# Mutating an antibody Fv against a DUF1580 domain-containing protein

A surface that mixes arginines with exposed aromatic rings poses a chemical problem: a binder must accommodate charged groups that are comfortable in water while covering nonpolar groups nearby. The site on this DUF1580 domain-containing protein, from a Planctomycetaceae bacterium, was such a surface. All structures and binding outcomes here were computed predictions, not measurements.

Target sequence: MSIANAETKDLIPLNQAIRTEIPGEPSASTTWRWITRGLAPADDSEPRIRLAVVFVGRQCFTTRSAIREFMERATQARLARMARTQQRSTDVTDAELTAAGLRKPR

Starting Fv: VH: QVHLVQSGAEVKEPGSSVTVSCKASGGSSIIYETSWVRQAPGQGLEWMGGIDPFFGFTTSAQRFQGRVTFTADESTTTVYMDLSSLRSDDTAVYYCARHDVYVSSFSTQEQDDRKISWGQGTLVTVSS VL: EIVMTQSPATLSLSSGERATLSCRASRSIENDLAWYQQKPGQAPRLLIYDASKRATGFSARFAGSGSGTEFTLTISSLQSEDSAIYYCQQDYDDSFYTFGQGTKVEIK

In silico complex, binder last:
């Protein structure tokens, strides 16, 4: 994802955006991790999931759309990885997992 | 390519403090993180903590909290580890390890590859 | 704290053999696992990151695999220069990174 096409008026300072657009108020170190190393992708062969930002001098900015896209991609990746981990468990019924949203039907 | 040079070996008395420096050259990124890892003689690697000078973040492993401080001097491209209240089991080789990040002013640049540069290590011996 | 456990402690094999090193995390770390190679008197070198990605400059003989709690480093055709201690490290926890205790690989 590229933030290069964002208009200046859509840029929000990262610290402000974190407080207003992301639930749970992640720590500064967590937010830094999202920008630099990123989160595990759904498939290990894919690029890591990073929050798109732009730096102006020492200030760091993002956009609401970048945050939304990051959260959507991160959520889908985590669900995919959880589903692979649970494939080894045969003791929990598929119906119960599907009803809880923890496992898709086969 | 970043090269890291650490300060020389030190012999310390119990209860004292030590400062190990890690000077970088050849790096082009202003955004980086530096970790500190130690290794007691004949033992494995132990992560101590790290610093991100651009954002001013530091972290330390809980077992060192209260005894370790990380600082940076960007004008000399040097980071420092200060370890206080030294004990004989702090005898170890102390390494700095640095990971650079590249960013453009109006775009996020995807990082190609994870590269870590290591200092040569600094032996700190705490007499018993 | 996430505890990383490596096995075996020492692996002695002949040149050309396949080496398999195991690393287990005490809870899921997804794919946030690195492998380091350390030779005597030297600093460690990053070998594998993100569980399966080989660092630049390393031979395809080295392969990492696994996710969640169980990870494997494989050396497909062991060479004399591969004699070293190999450490796994998790970097899943933003505040604490931990190493396994190491696996020493020796050539008979």
């Amino acid at each position: 994802m590229s933030i290069a096409n964002a208009e200046t008026k859509d840029l929000i300072p990262l610290n402000q955006a974190i407080r207003t657009e992301i639930p749970g108020e992640p720590s500064a170190s967590t937010t830094w991790r999202w920008i630099t190393r990123g989160l595990a992708p759904a498939d290990d062969s894919e690029p890591r999931i990073r929050l798109a930002v732009v730096f102006v001098g020492r200030q760091c900015f993002t956009t609401r759309s970048a945050i939304r896209e990051f959260m959507e991609r991160a959520t889908q990746a985590r669900l995919a990885r959880m589903a692979r981990t649970q494939q080894r468990s045969t003791d929990v019924t598929d119906a119960e997992l599907t009803a809880a949203g923890l496992r898709k039907p086969r | 390519q970043v090269h890291l040079v650490q300060s020389g070996a030190e012999v310390k008395e119990p209860g004292s403090s030590v400062t190990v420096s890690c000077k970088a050259s050849g790096g082009s990124s202003i955004i980086y993180e530096t970790s500190w890892v130690r290794q007691a003689p004949g033992q494995g690697l132990e992560w101590m903590g790290g610093i991100d000078p651009f954002f001013g973040f530091t972290t330390s492993a809980q077992r060192f909290q209260g005894r370790v401080t990380f600082t940076a001097d960007e004008s000399t491209t040097t980071v420092y580890m200060d370890l206080s209240s030294l004990r004989s089991d702090d005898t170890a080789v102390y390494y700095c390890a640095r990971h650079d990040v590249y960013v453009s002013s109006f775009s996020t640049q995807e990082q190609d590859d994870r590269k870590i540069s290591w200092g040569q290590g600094t032996l700190v011996t705490v007499s018993s | 704290e996430i505890v990383m456990t490596q096995s075996p402690a020492t692996l002695s094999l002949s040149s050309g053999e396949r080496a398999t090193l195991s690393c287990r995390a005490s809870r899921s770390i997804e794919n946030d696992l690195a492998w380091y190679q350390q030779k005597p008197g030297q600093a460690p070198r990053l070998l594998i990151y993100d569980a399966s990605k080989r660092a630049t400059g390393f031979s395809a003989r080295f392969a990492g695999s696994g996710s969640g709690t169980e990870f494997t480093l494989t050396i497909s055709s062991l060479q004399s220069e591969d004699s070293a201690i190999y450490y796994c490290q998790q970097d899943y926890d933003d505040s604490f990174y931990t190493f396994g205790q190491g696996t020493k690989v020796e050539i008979k």

Numbering is sequential along each chain, and binder residues are marked VH or VL. Initially, VH CDR-H1 and CDR-H2 covered target W32 and F55, while acidic VL residues paired with target R33, R37, R48 and R78. Each variant was built on and compared with the baseline, the best design up to that point.

## VH R114->L / VL K53->Y / VL D91->N

In the prediction, these mutations together seemed unfavorable to binding, and the baseline stayed. VH R114 had sat near the like charge of target R37, and VL K53 had grazed target D44, E46 and R48. VL D91 had formed a salt bridge with target R37 and a backbone hydrogen bond to target R33. The variant gave no reliable pose. Losing the salt bridge may have hurt, but no mutation could be singled out.

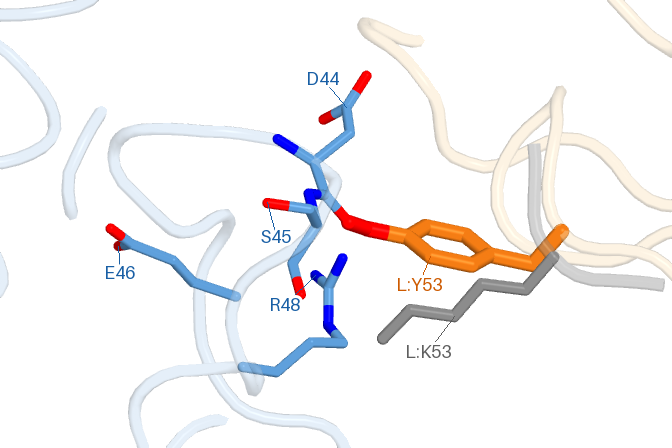
VL K53->Y is shown with target D44, S45, E46 and R48, with the old side chain gray, the new one orange and target residues blue. Only one of the repeated predictions is pictured each time, with dashes for its possible hydrogen bonds; a bond that most other predictions lack is treated as absent in the text.

## VH F54->H

VH F54->H was expected to lower affinity and was dropped. This CDR-H2 phenylalanine had rested against target F55 and R58. Histidine's smaller, more polar ring perhaps covered that patch less well, although the new complex could not be modelled with confidence.

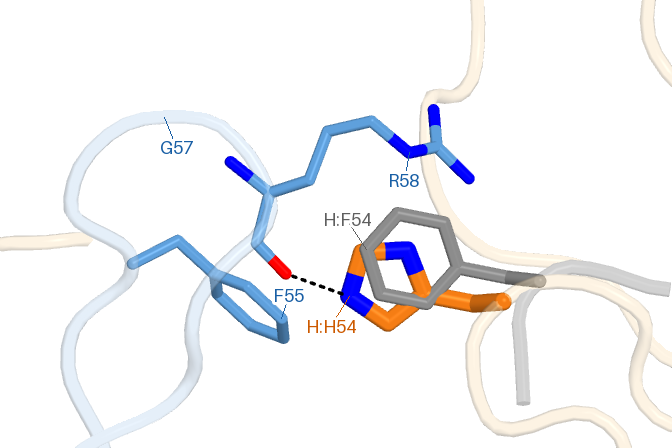
VH F54->H is shown with target F55, G57 and R58.

## VH F54->M

VH F54->M pushed predicted binding downward, so phenylalanine stayed. Methionine is hydrophobic but flexible, with no flat face to offer target F55 and R58. No dependable pose emerged, but the two substitutions suggested that both ring shape and nonpolar character mattered.

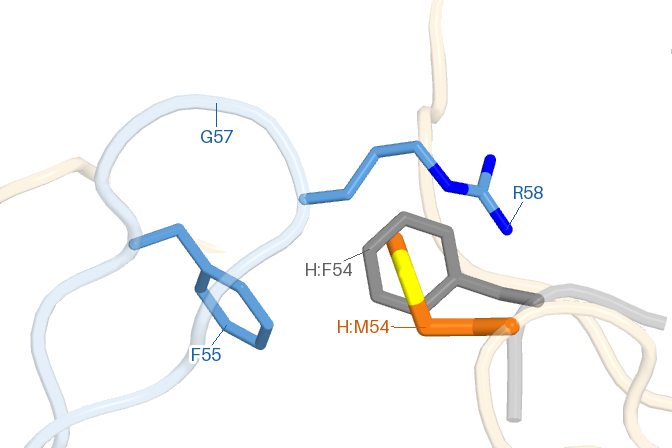
VH F54->M is shown with target F55, G57 and R58.

## VH D52->T / VH S104->A

This pair appeared favorable to modelled binding and entered the baseline. In CDR-H2, VH T52 kept the packing against target W32 but lost the aspartate's hydrogen bond. In CDR-H3, VH S104 had lacked a consistent partner, whereas A104 lay against target R50 and made backbone-to-backbone hydrogen bonds with target I35 and V53. Alanine may have helped the loop settle against the target, though neither mutation was tested alone.

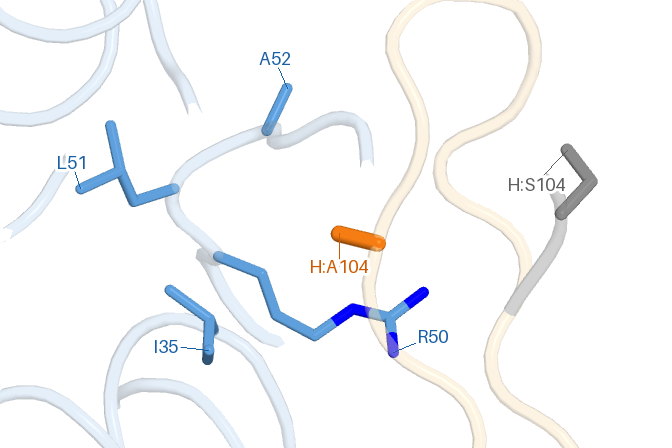
VH S104->A is shown with target I35, R50, L51 and A52, with the old binder laid onto the new pose.

## VL Y92->P

VL Y92->P was expected to lower affinity sharply and was discarded. The CDR-L3 tyrosine had only brushed target R33, and the variant had no trustworthy pose, so contacts explained little. Proline restricts the backbone and may have distorted the loop carrying the salt-bridging VL D91 and D94.

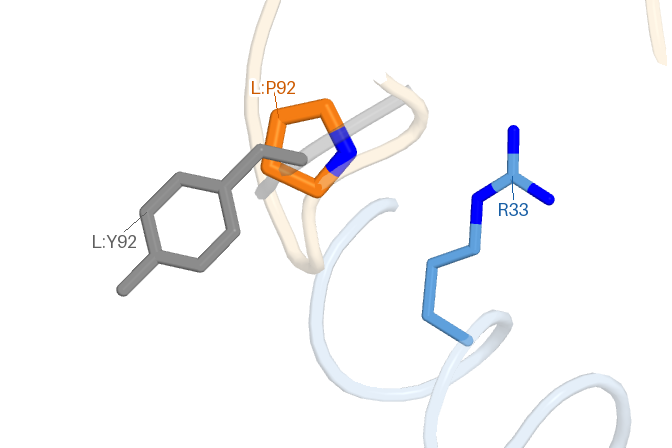
VL Y92->P is shown with target R33.

## VH V103->D

VH V103->D drove computed binding far downward, and valine was retained. It had nestled against target I35, V53 and F55, all nonpolar. The variant could not be placed reliably, plausibly because a carboxylate there would shed water without gaining a compensating partner.

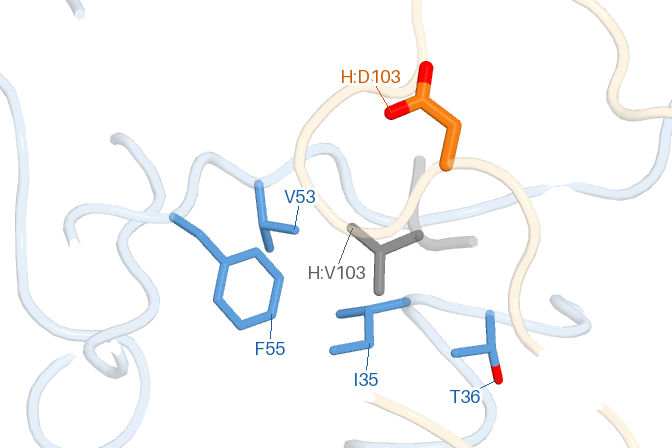
VH V103->D is shown with target I35, T36, V53 and F55, with the variant laid onto the earlier pose.

## VH Y102->P

VH Y102->P seemed inconsequential for predicted binding and was not kept. The CDR-H3 tyrosine had lightly touched target T36 and R50. With proline, a backbone hydrogen bond to target R50 appeared, but VH I31 lost its packing on target F55, as did VH V103 on target V53. Gains and losses may have cancelled.

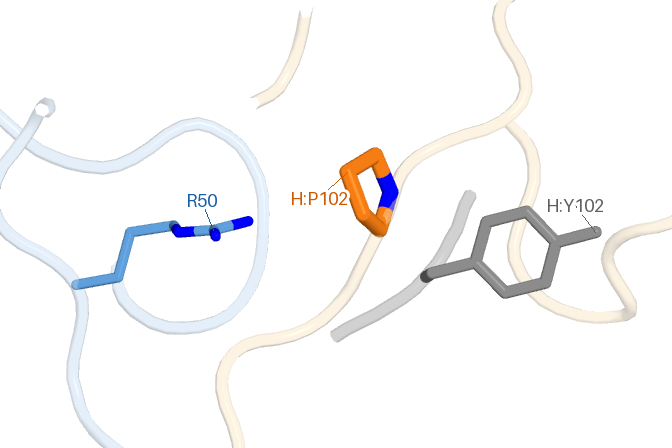
VH Y102->P is shown with target R50.

## VH R114->Y

VH R114->Y was expected to leave affinity about intact, and the baseline stood. Tyrosine removed a positive CDR-H3 charge near target R37 but scarcely reached that residue. The apparent repulsion had probably cost little.

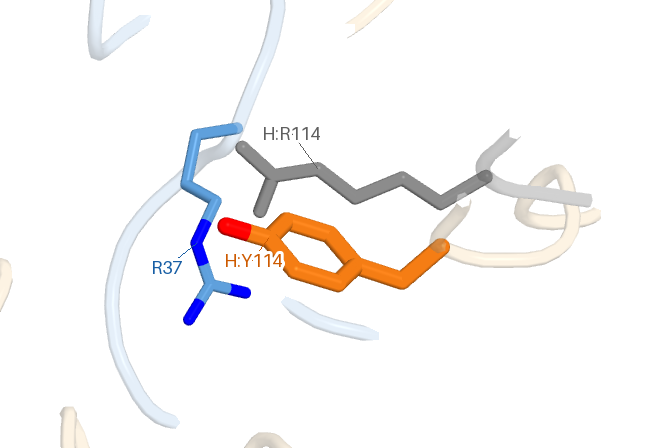
VH R114->Y is shown with target R37.

## VH S105->I

VH S105->I pushed predicted binding steeply downward and was rejected. This CDR-H3 serine had only skimmed target A52 and V53, and no convincing pose remained to explain the drop. Isoleucine may have been too bulky or too nonpolar for this part of the loop.

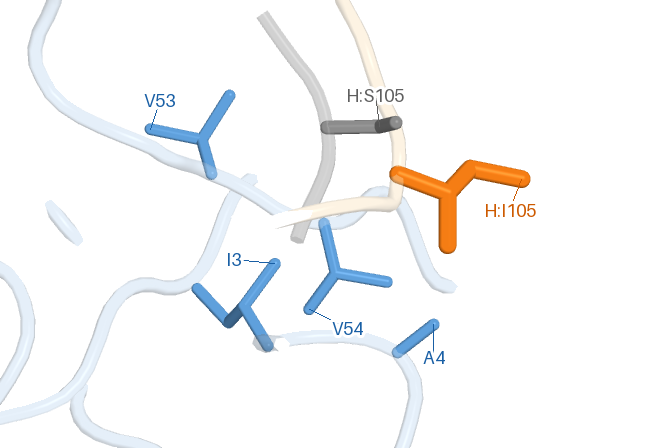
VH S105->I is shown with target I3, A4, V53 and V54.

## VH I31->Y

VH I31->Y looked favorable to computed binding and was carried forward. Like isoleucine, the CDR-H1 tyrosine packed against target W32 and F55, and its ring perhaps suited these aromatic neighbors better. Elsewhere, VH F55 gained contact with target T31 and VL D94 a hydrogen bond to target T30, while VL N31 lost packing against target D44.

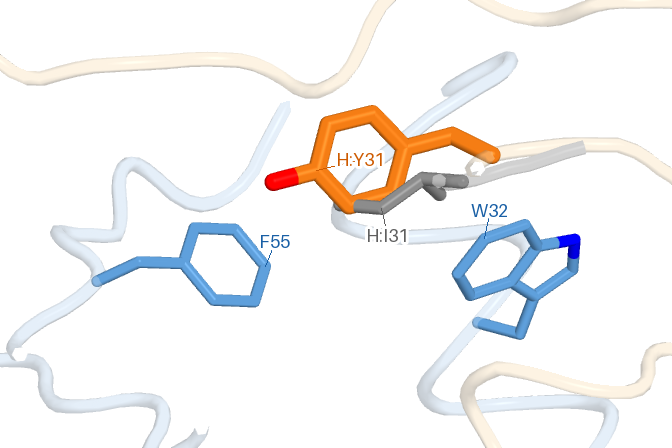
VH I31->Y is shown with target W32 and F55.

## VL D94->G

VL D94->G was expected to lower affinity, so aspartate stayed. From CDR-L3, it had hydrogen-bonded to target T30 and formed a salt bridge with target R33. Glycine made only glancing contact with target S29 and R33, and VH Y31 also lost its packing on target W32. The missing carboxylate was the likely cause, perhaps compounded by a looser loop.

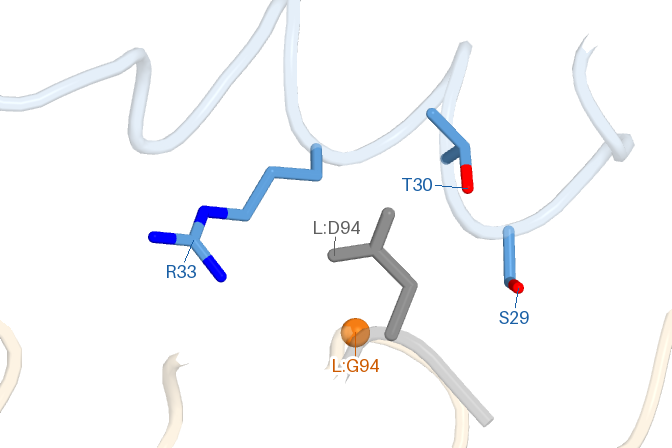
VL D94->G is shown with target S29, T30 and R33.

## VH V101->L

VH V101->L sent modelled binding far downward and was set aside. Leucine kept valine's contacts with target W32 and T36 and added target I35 and F55. However, VH A104 lost its backbone hydrogen bond with target I35 and its packing on target R50. Leucine's shape may have displaced nearby parts of CDR-H3, at a cost the extra contacts did not repay.

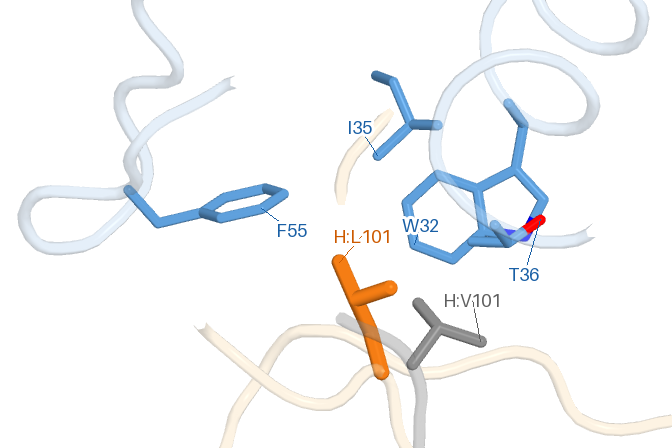
VH V101->L is shown with target W32, I35, T36 and F55, with the old binder laid onto the new pose.

## VH S105->T

VH S105->T seemed favorable to predicted binding and joined the baseline. Threonine, like serine, hardly touched target A52 and V53, so local contacts did not explain the gain, although VL N31 regained packing against target D44. Threonine and isoleucine are both beta-branched, which suggested that smaller size or the hydroxyl accounted for their different outcomes.

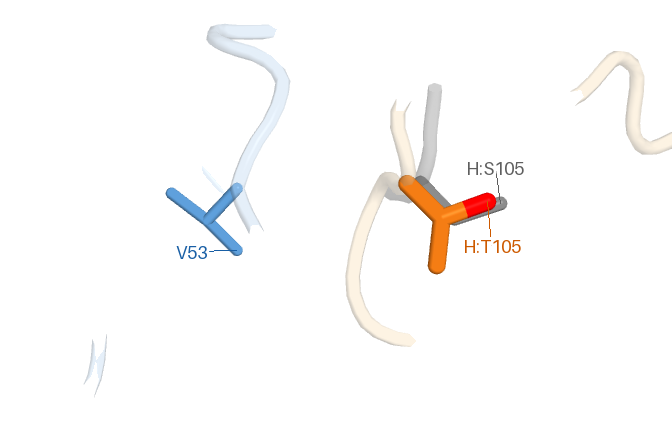
VH S105->T is shown with target V53.

## VH V101->F / VH Y102->E / VH E110->P

These CDR-H3 mutations were together expected to raise affinity and were adopted. VH F101 kept valine's contacts with target W32 and T36 and reached target R37. VH E102 lost the tyrosine's faint contacts, and VH position 110 had no steady partner before or after.

The pose shifted. VH A104 paired backbones with target F55, VH F106 met target V56, and VH Y31 left target W32 while hydrogen-bonding to the backbone of target G57. This rearrangement may have accommodated phenylalanine where leucine had fared poorly, but the credit belonged to the combination.

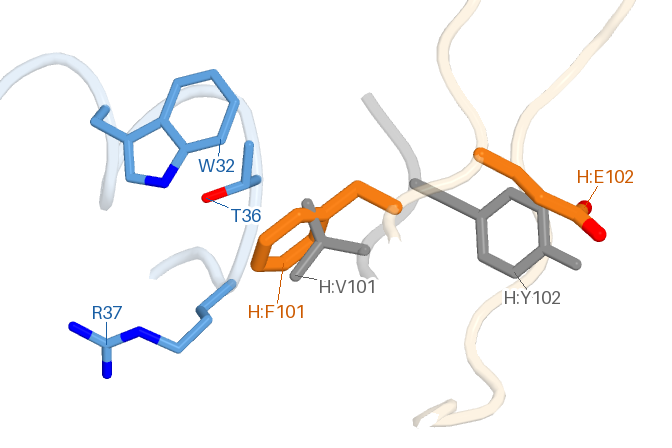
VH V101->F / VH Y102->E is shown with target W32, T36 and R37.

## The final design and what the target wants

The best design overall: VH: QVHLVQSGAEVKEPGSSVTVSCKASGGSSIYYETSWVRQAPGQGLEWMGGITPFFGFTTSAQRFQGRVTFTADESTTTVYMDLSSLRSDDTAVYYCARHDFEVATFSTQPQDDRKISWGQGTLVTVSS VL: EIVMTQSPATLSLSSGERATLSCRASRSIENDLAWYQQKPGQAPRLLIYDASKRATGFSARFAGSGSGTEFTLTISSLQSEDSAIYYCQQDYDDSFYTFGQGTKVEIK

It carried VH I31->Y / D52->T / V101->F / Y102->E / S104->A / S105->T / E110->P, with VL unchanged. Its predicted binding was far better than that of the starting Fv, and its interface was modelled with moderate confidence.

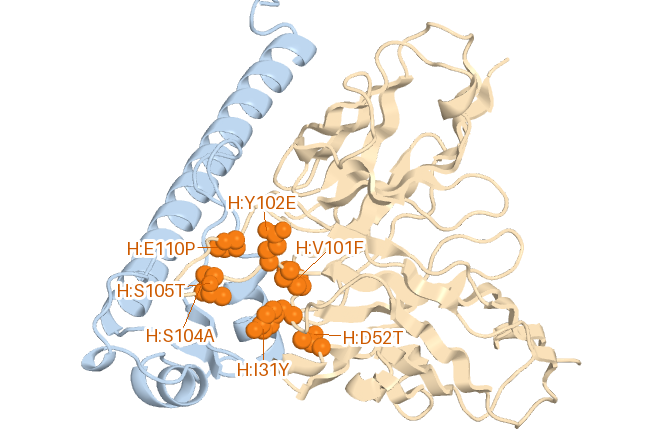
The final complex is shown with the target pale blue, the binder pale orange and side chains that differ from the start as orange spheres.

Around target W32 and F55, the predictions favored aromatic and nonpolar cover: tyrosine at VH 31, phenylalanine at VH 54 and valine at VH 103. They also favored threonine at VH 105, beside the backbone pairing made by VH A104. That alanine, VH T52 and VH F101 were supported only in combinations.

Facing the target's arginines, the favored designs kept acidic VL E30, D32, D50, D91 and D94, although only VL D94 was tested alone. The predictions argued against removing that carboxylate, and against proline at VL 92, histidine or methionine at VH 54, leucine alone at VH 101, aspartate at VH 103 and isoleucine at VH 105.